A minibinder against a putative gamma-glutamylcyclotransferase from Rhodospirillales

The surface covered on this putative gamma-glutamylcyclotransferase ran from a helix, through a loop bearing a tryptophan and a glutamate, onto neighbouring strands. It mixed nonpolar patches with acidic side chains and accessible backbone.

Target sequence: MTDDIQTRSMFFFGTLMDVEMLSAVLGRTPAAAEREAAFLRGMRRVYVANRPYPMLIPQAGGRVEGLLVHGLGDRDIERLGYYEGWEYVPEPVTVRTLAGREVATEMFTASSGVLPDSRDWKLDLWQRKHKPEALPKAVAAMAKLGRF

Starting binder, 82 residues: MSALFRQLVRLFRELRRMLEDMIRRKGGVSSAERMELFRKLWEFFRIYRRLERENPDDPEMNREIERMHRELRRLIEELEEQ

Folding the sequences together gives this model.
């Protein structure tokens, strides 16, 4: 018999800030009460070189807006890990909500082998230019993980 | 040779054995097995990243770390091709 189900939170700074993308990956839509705007200090969000998705680089005084999602169980984490790929790793991070609350949480970052581009990455541009292809690909990829 | 590097080698050997067994079975990877694989891979790469950060000028260690990384990549790619 399982005791309490322990849940986690995660901070999303890239393509999974899009709720449709996040829902496709999780296989469910997180409730509005489980999602809130937050930001990470000391970083800048740029493109990964030759890729349409972002990475973070250190930047004194920098600020990266994102989506903090609570209530993630083991199956959510498995699906996120599968989607992000084996070289992406959850790392501890502290973010700040718009109400000013600091939250110790995690975010996926590339473990190695990615190089930054000089351009800032913007979600709205990605949604117009890349999401129409990326969303069906995410749905197809998650279908391979199975309905279980 | 640091304790952290020895821990990385132990994780590599465990991961290699897990991946080789999964490949040999050809029966697919269950949800539980996939999650265990990810947890160990995440631990491996956290140590990997820390060693690179703390020892940027150790070419022998870096060559060994790169060898382990390439072997894991090869095995994962082979598993995914099934």
């Amino acid at each position: 018999m399982t005791d309490d189900i322990q849940t986690r939170s995660m901070f999303f700074f890239g393509t999974l800030m899009d709720v449709e993308m996040l829902s496709a990956v999780l296989g469910r839509t997180p409730a509005a009460a489980e999602r809130e705007a937050a930001f990470l200090r000391g970083m800048r969000r740029v493109y990964v070189a030759n890729r349409p998705y972002p990475m973070l680089i250190p930047q004194a005084g920098g600020r990266v807006e994102g989506l903090l999602v609570h209530g993630l169980g083991d199956r959510d984490i498995e699906r996120l890990g599968y989607y992000e790929g084996w070289e992406y790793v959850p790392e501890p991070v502290t973010v700040r909500t718009l109400a000013g609350r600091e939250v110790a949480t995690e975010m996926f970052t590339a473990s190695s082998g990615v190089l930054p581009d000089s351009r800032d990455w913007k979600l709205d541009l990605w949604q117009r230019k890349h999401k129409p292809e990326a969303l069906p690909k995410a749905v197809a990829a998650m279908a391979k993980l199975g309905r279980f | 040779m640091s304790a952290l590097f020895r821990q990385l080698v132990r994780l590599f050997r465990e991961l290699r054995r897990m991946l080789e067994d999964m490949i040999r079975r050809k029966g697919g990877v269950s949800s539980a097995e996939r999650m265990e694989l990810f947890r160990k891979l995440w631990e491996f790469f956290r140590i990997y990243r820390r060693l690179e950060r703390e020892n940027p000028d150790d070419p022998e260690m870096n060559r060994e770390i790169e060898r382990m990384h390439r072997e894991l990549r090869r095995l994962i790619e082979e598993l995914e091709e099934q």

The binder met this surface with its second and third helices. All structures and outcomes were computed, and none was tested by experiment. Each design was made from, and compared with, the best so far, called the parent sequence.

Design 1. Swapping binder phenylalanine 45 to aspartate and arginine 49 to tyrosine gave a large predicted impairment. In helix 2, Phe45 had rested against target Trp86 and Ser111, while Arg49 paired with target Glu91 and hydrogen-bonded to the Ala110 backbone. The variant could not be placed reliably, and the two effects could not be separated.

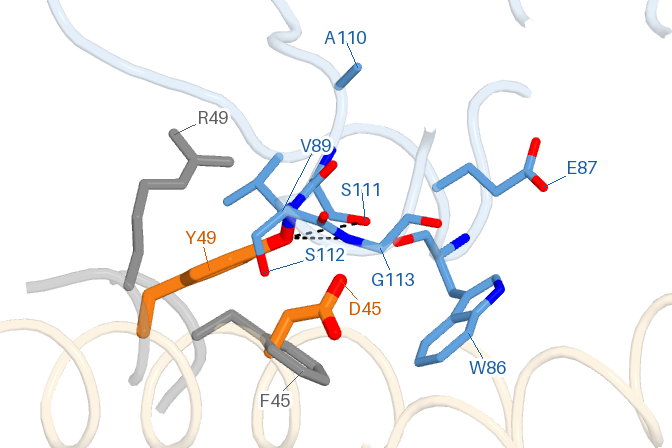
Phenylalanine 45 to aspartate and arginine 49 to tyrosine, with old side chains gray, new ones orange, and target residues including Trp86 and Ser111 blue. Each close-up shows one of several predicted models, with close polar atoms joined by dashes; the discussion ignores those that don't recur across predictions.

Design 2. For the phenylalanine 38 to histidine variant, the interface was predicted to bind worse. Binder Phe38, in helix 2, had lain against target Gly81, Tyr82 and Trp86. No dependable pose emerged, but a smaller, more polar ring plausibly suited this aromatic patch less well.

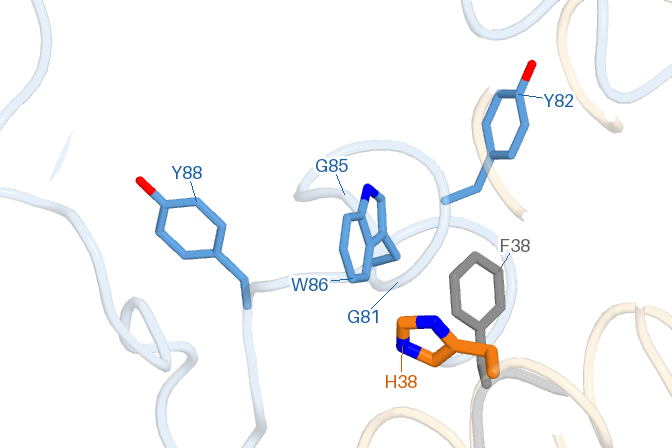
Phenylalanine 38 to histidine, laid onto the parent pose by target Gly81, Tyr82 and Trp86.

Design 3. Changing arginine 46 to phenylalanine made the binder worse in prediction. This helix 2 arginine had touched target Val89 and hydrogen-bonded to the Pro90 backbone. A phenyl ring cannot donate that bond, a possible cause, although the new arrangement was uncertain.

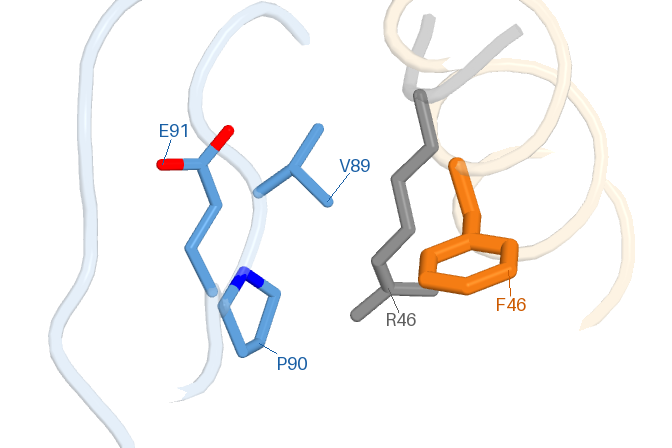
Arginine 46 to phenylalanine, with target Val89, Pro90 and Glu91.

Design 4. Arginine 34 to lysine with leucine 41 to isoleucine brought a predicted impairment. In binder helix 2, Arg34 had formed a salt bridge with target Glu78 and touched Leu145, while binder Leu41 met target Trp86. Both swaps were conservative, yet no trustworthy pose resulted, and neither could be singled out.

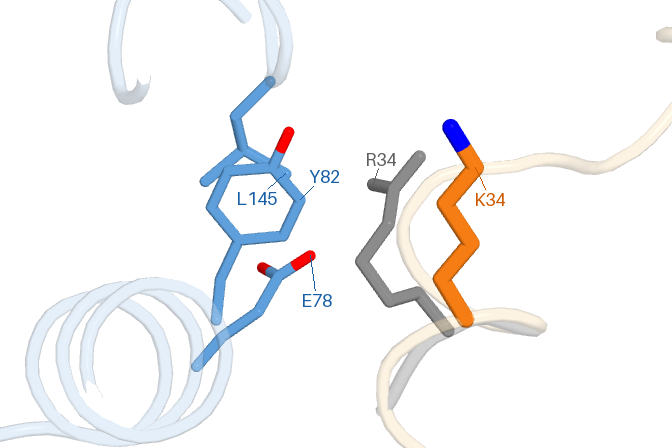
Arginine 34 to lysine, laid onto the parent pose by target Glu78, Tyr82 and Leu145.

Design 5. The tryptophan 42 to isoleucine variant was expected to bind far worse. From helix 2, the indole had spanned target Ile77, Gly81, Val89, Pro90 and Phe108 and hydrogen-bonded to the Tyr88 backbone. The variant's placement was unresolved, but isoleucine offers neither that breadth nor a side-chain donor.

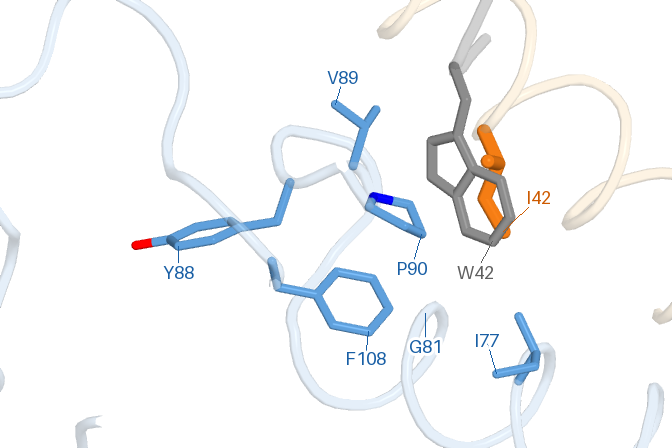
Tryptophan 42 to isoleucine, with target Ile77, Tyr88, Pro90 and Phe108.

Design 6. Swapping tryptophan 42 to phenylalanine and arginine 49 to threonine made modelled binding far worse. No credible pose remained. Phenylalanine lacks the indole nitrogen that had bonded to target Tyr88, and threonine cannot form a salt bridge with target Glu91, so either loss might have contributed.

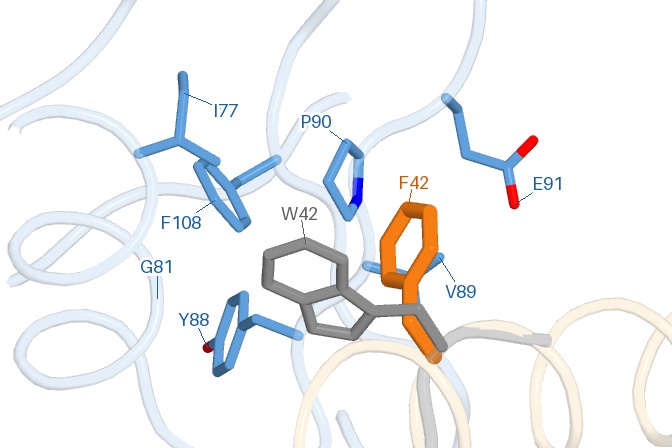
Tryptophan 42 to phenylalanine, laid onto the parent pose by target Ile77, Tyr88 and Phe108.

Design 7. Arginine 34 to leucine was a probable wash in predicted binding. Leucine gave up the salt bridge and the contact with target Leu145, lying instead against Glu78 and Phe148, while binder Tyr48 reached target Ser112. The new packing may have offset the losses. The starting binder remained the parent sequence.

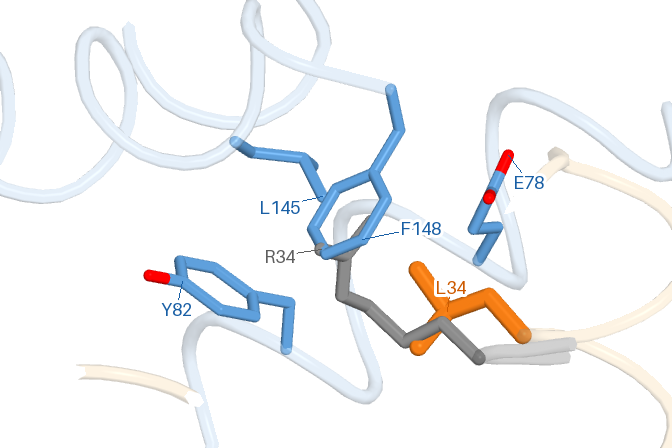
Arginine 34 to leucine, with target Glu78, Leu145 and Phe148.

Design 8. For the phenylalanine 45 to methionine variant, computed binding was better. Methionine kept the contact with target Trp86 and exchanged Ser111 for Glu87 and Val89, perhaps because a flexible chain followed the loop more closely. Binder Glu52 gained a hydrogen bond to target Ser112, and binder Leu72 took over from Arg73 in touching target Trp86. The swap was carried forward.

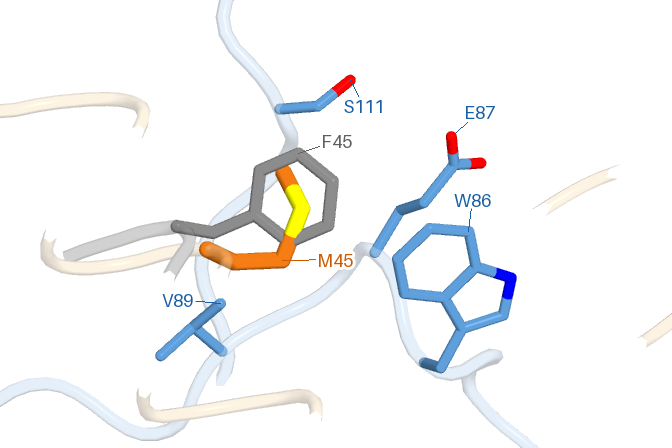
Phenylalanine 45 to methionine, with target Trp86, Glu87, Val89 and Ser111.

Design 9. Changing arginine 34 to asparagine and histidine 69 to valine made predicted binding far worse. Binder Arg34 had paired with target Glu78, and His69, in binder helix 3, had touched target Trp86 and hydrogen-bonded to Glu87. With two swaps and no reliable pose, the cause stayed open.

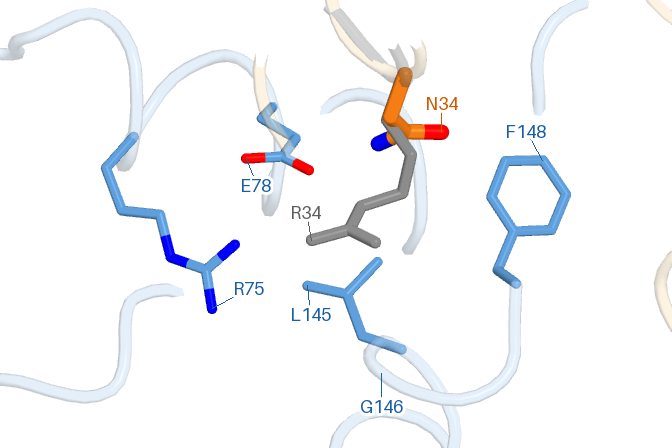
Arginine 34 to asparagine, laid onto the parent pose by target Glu78, Leu145 and Phe148.

Design 10. Arginine 49 to glutamate produced a large computed impairment. In the parent sequence, the arginine had paired with target Glu91 and bonded to the backbones of Glu87, Thr109 and Ala110. The variant had no settled pose. Glutamate probably forfeited those bonds and was repelled by the acidic surroundings.

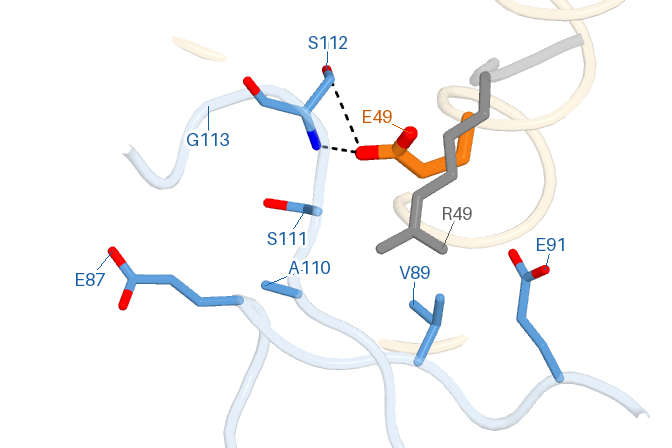
Arginine 49 to glutamate, with target Glu87, Glu91 and Ala110.

Design 11. With leucine 72 to phenylalanine and leucine 79 to isoleucine, both in binder helix 3, the interface was expected to bind worse. Position 72 lost its hold on target Trp86, as did binder Phe38, whereas position 79 still met target Phe148. Disturbed packing around the tryptophan was a plausible cause, though neither swap was isolated.

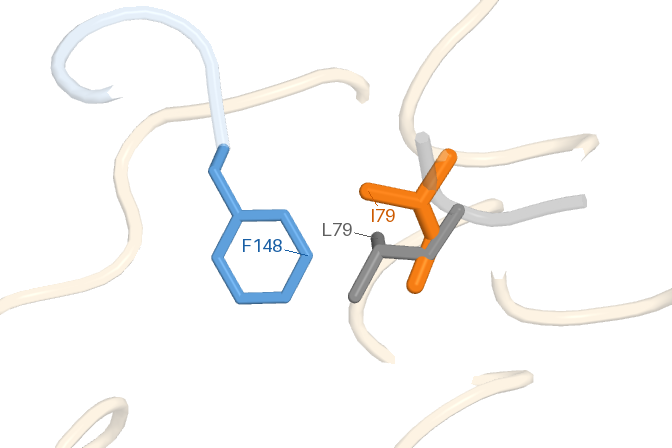
Leucine 79 to isoleucine, with target Phe148.

Design 12. Swapping valine 29 to lysine made predicted binding far better. This binder loop position had touched target Phe148, but lysine found no lasting partner and the pose shifted. Binder Ser31 left target Glu78 to meet Leu145 and Phe148, bonding to the Leu145 backbone, and binder Arg34 lost its salt bridge. The gain apparently came from this repositioning, and Lys29 joined Met45 in the parent sequence.

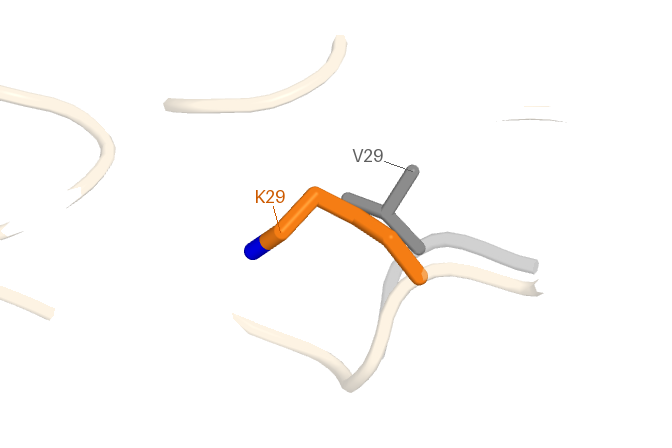
Valine 29 to lysine, with the old binder laid onto the new pose and no target residue near enough to draw.

Design 13. Lysine 29 to isoleucine with phenylalanine 38 to tyrosine gave a large modelled impairment. Both new side chains touched target Phe148, and tyrosine kept the old ring's neighbours. The pose moved, returning binder Ser31 and Arg34 to target Glu78. That reversal may have been costly, but this design alone could not assign it to either swap.

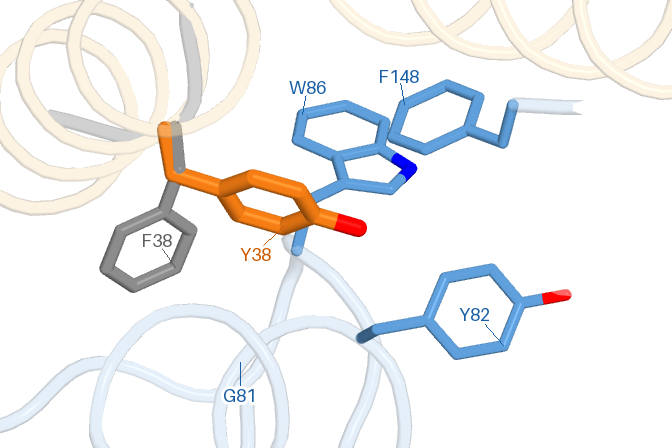
Phenylalanine 38 to tyrosine by target Gly81, Tyr82, Trp86 and Phe148, with the old binder laid onto the new pose.

Design 14. For phenylalanine 38 to tyrosine alone, predicted binding was far worse. The ring exchanged target Tyr82 for Phe148, binder Ser31 returned to target Glu78, and binder Arg34 approached the like charge of target Arg75. One added hydroxyl thus sufficed to shift the pose. As with histidine, the site seemed to disfavor a polar ring.

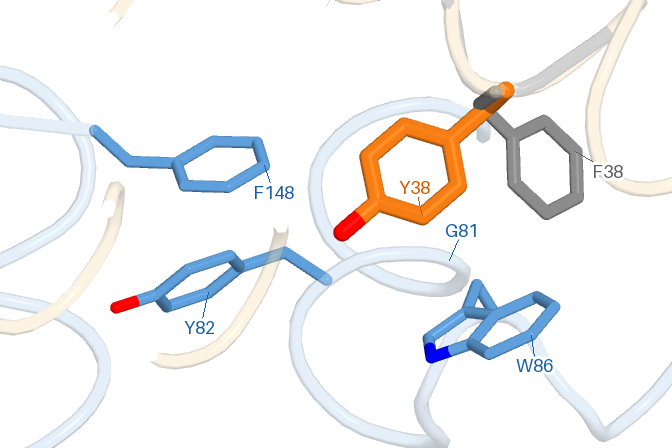
Phenylalanine 38 to tyrosine, with the old binder overlaid on the new pose beside target Gly81, Tyr82, Trp86 and Phe148.

Design 15. Changing methionine 35 to leucine left expected binding about the same. This helix 2 position kept target Leu145 and Phe148 but lost Glu78, and binder Ser31 lost its bond to the target Leu145 backbone. Either nonpolar chain appeared adequate, and methionine was retained.

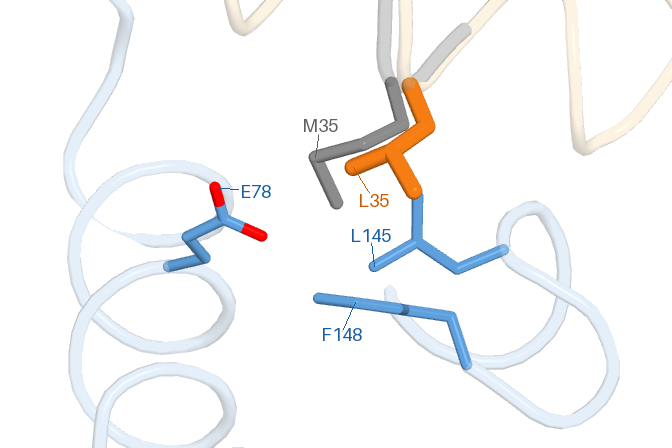
Methionine 35 to leucine, with target Glu78, Leu145 and Phe148.

Design 16. Arginine 73 to phenylalanine caused a large predicted impairment. This helix 3 position traded a salt bridge with target Glu87 for packing against Trp86, and the binder shifted, taking its Ser31 from target Leu145 back to Glu78. The aromatic contact seemingly could not replace the charge pair.

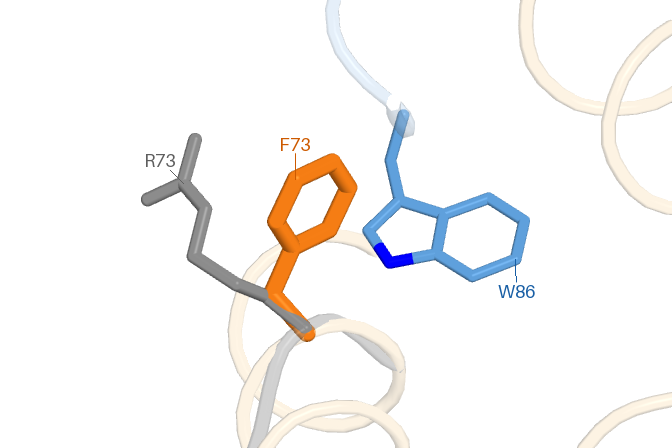
Arginine 73 to phenylalanine by target Trp86, with the old binder laid onto the new pose.

Design 17. With lysine 29 to isoleucine and isoleucine 76 to valine, the interface was predicted to bind better. Binder position 29 still had no persistent contact, and Val76, in helix 3, still met target Trp86. Binder Arg34 gained target Tyr82, while binder Ser31 lost its bond to the target Leu145 backbone. These changes did not clearly explain the gain, and both swaps were kept.

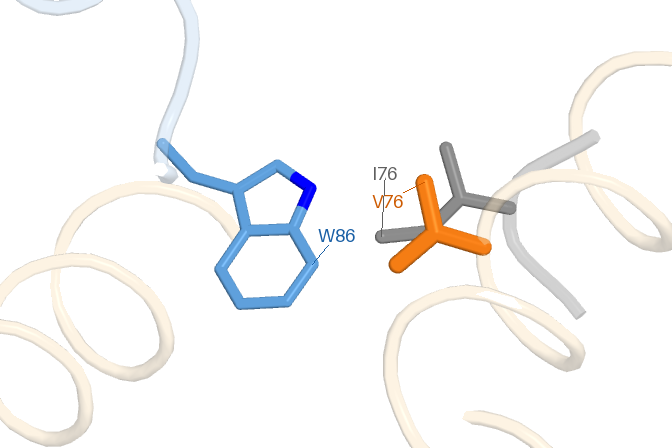
Isoleucine 76 to valine, with target Trp86.

Design 17 was the best overall and was predicted to bind far better than the start. It carried valine 29 to isoleucine, phenylalanine 45 to methionine and isoleucine 76 to valine.

Final binder: MSALFRQLVRLFRELRRMLEDMIRRKGGISSAERMELFRKLWEFMRIYRRLERENPDDPEMNREIERMHRELRRLVEELEEQ

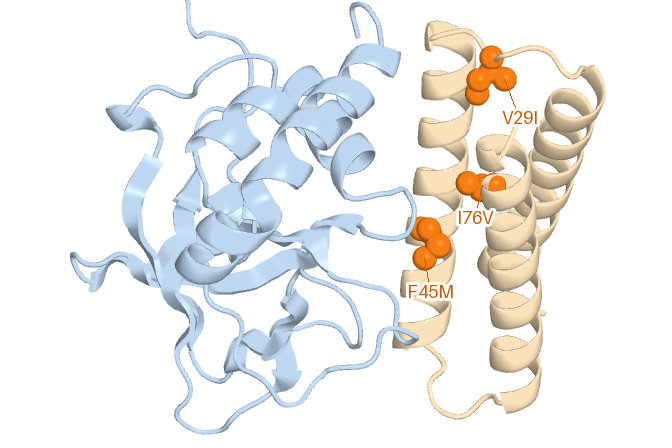
The final complex, with the target pale blue, the binder pale orange, and side chains that differ from the start as orange spheres.

The predictions favored a binder centred on Trp42, with its broad ring and hydrogen bond to the target backbone, and on a nonpolar Phe38. Binder Leu41, Met45, His69 and Val76 completed the packing around target Trp86, with methionine preferred to phenylalanine at 45. Beside this core, the predictions favored arginines at binder positions 49 and 73, paired with target Glu91 and Glu87.

The best poses set binder Ser31 and Met35 against target Leu145 and Phe148 and left binder position 29 free of steady contact. Leucine was tolerated at binder positions 34 and 35 when tried. The changes to avoid in the binder were a smaller residue at 42, a polar ring at 38, an acid at 49, and phenylalanine in place of arginine at 46 or 73.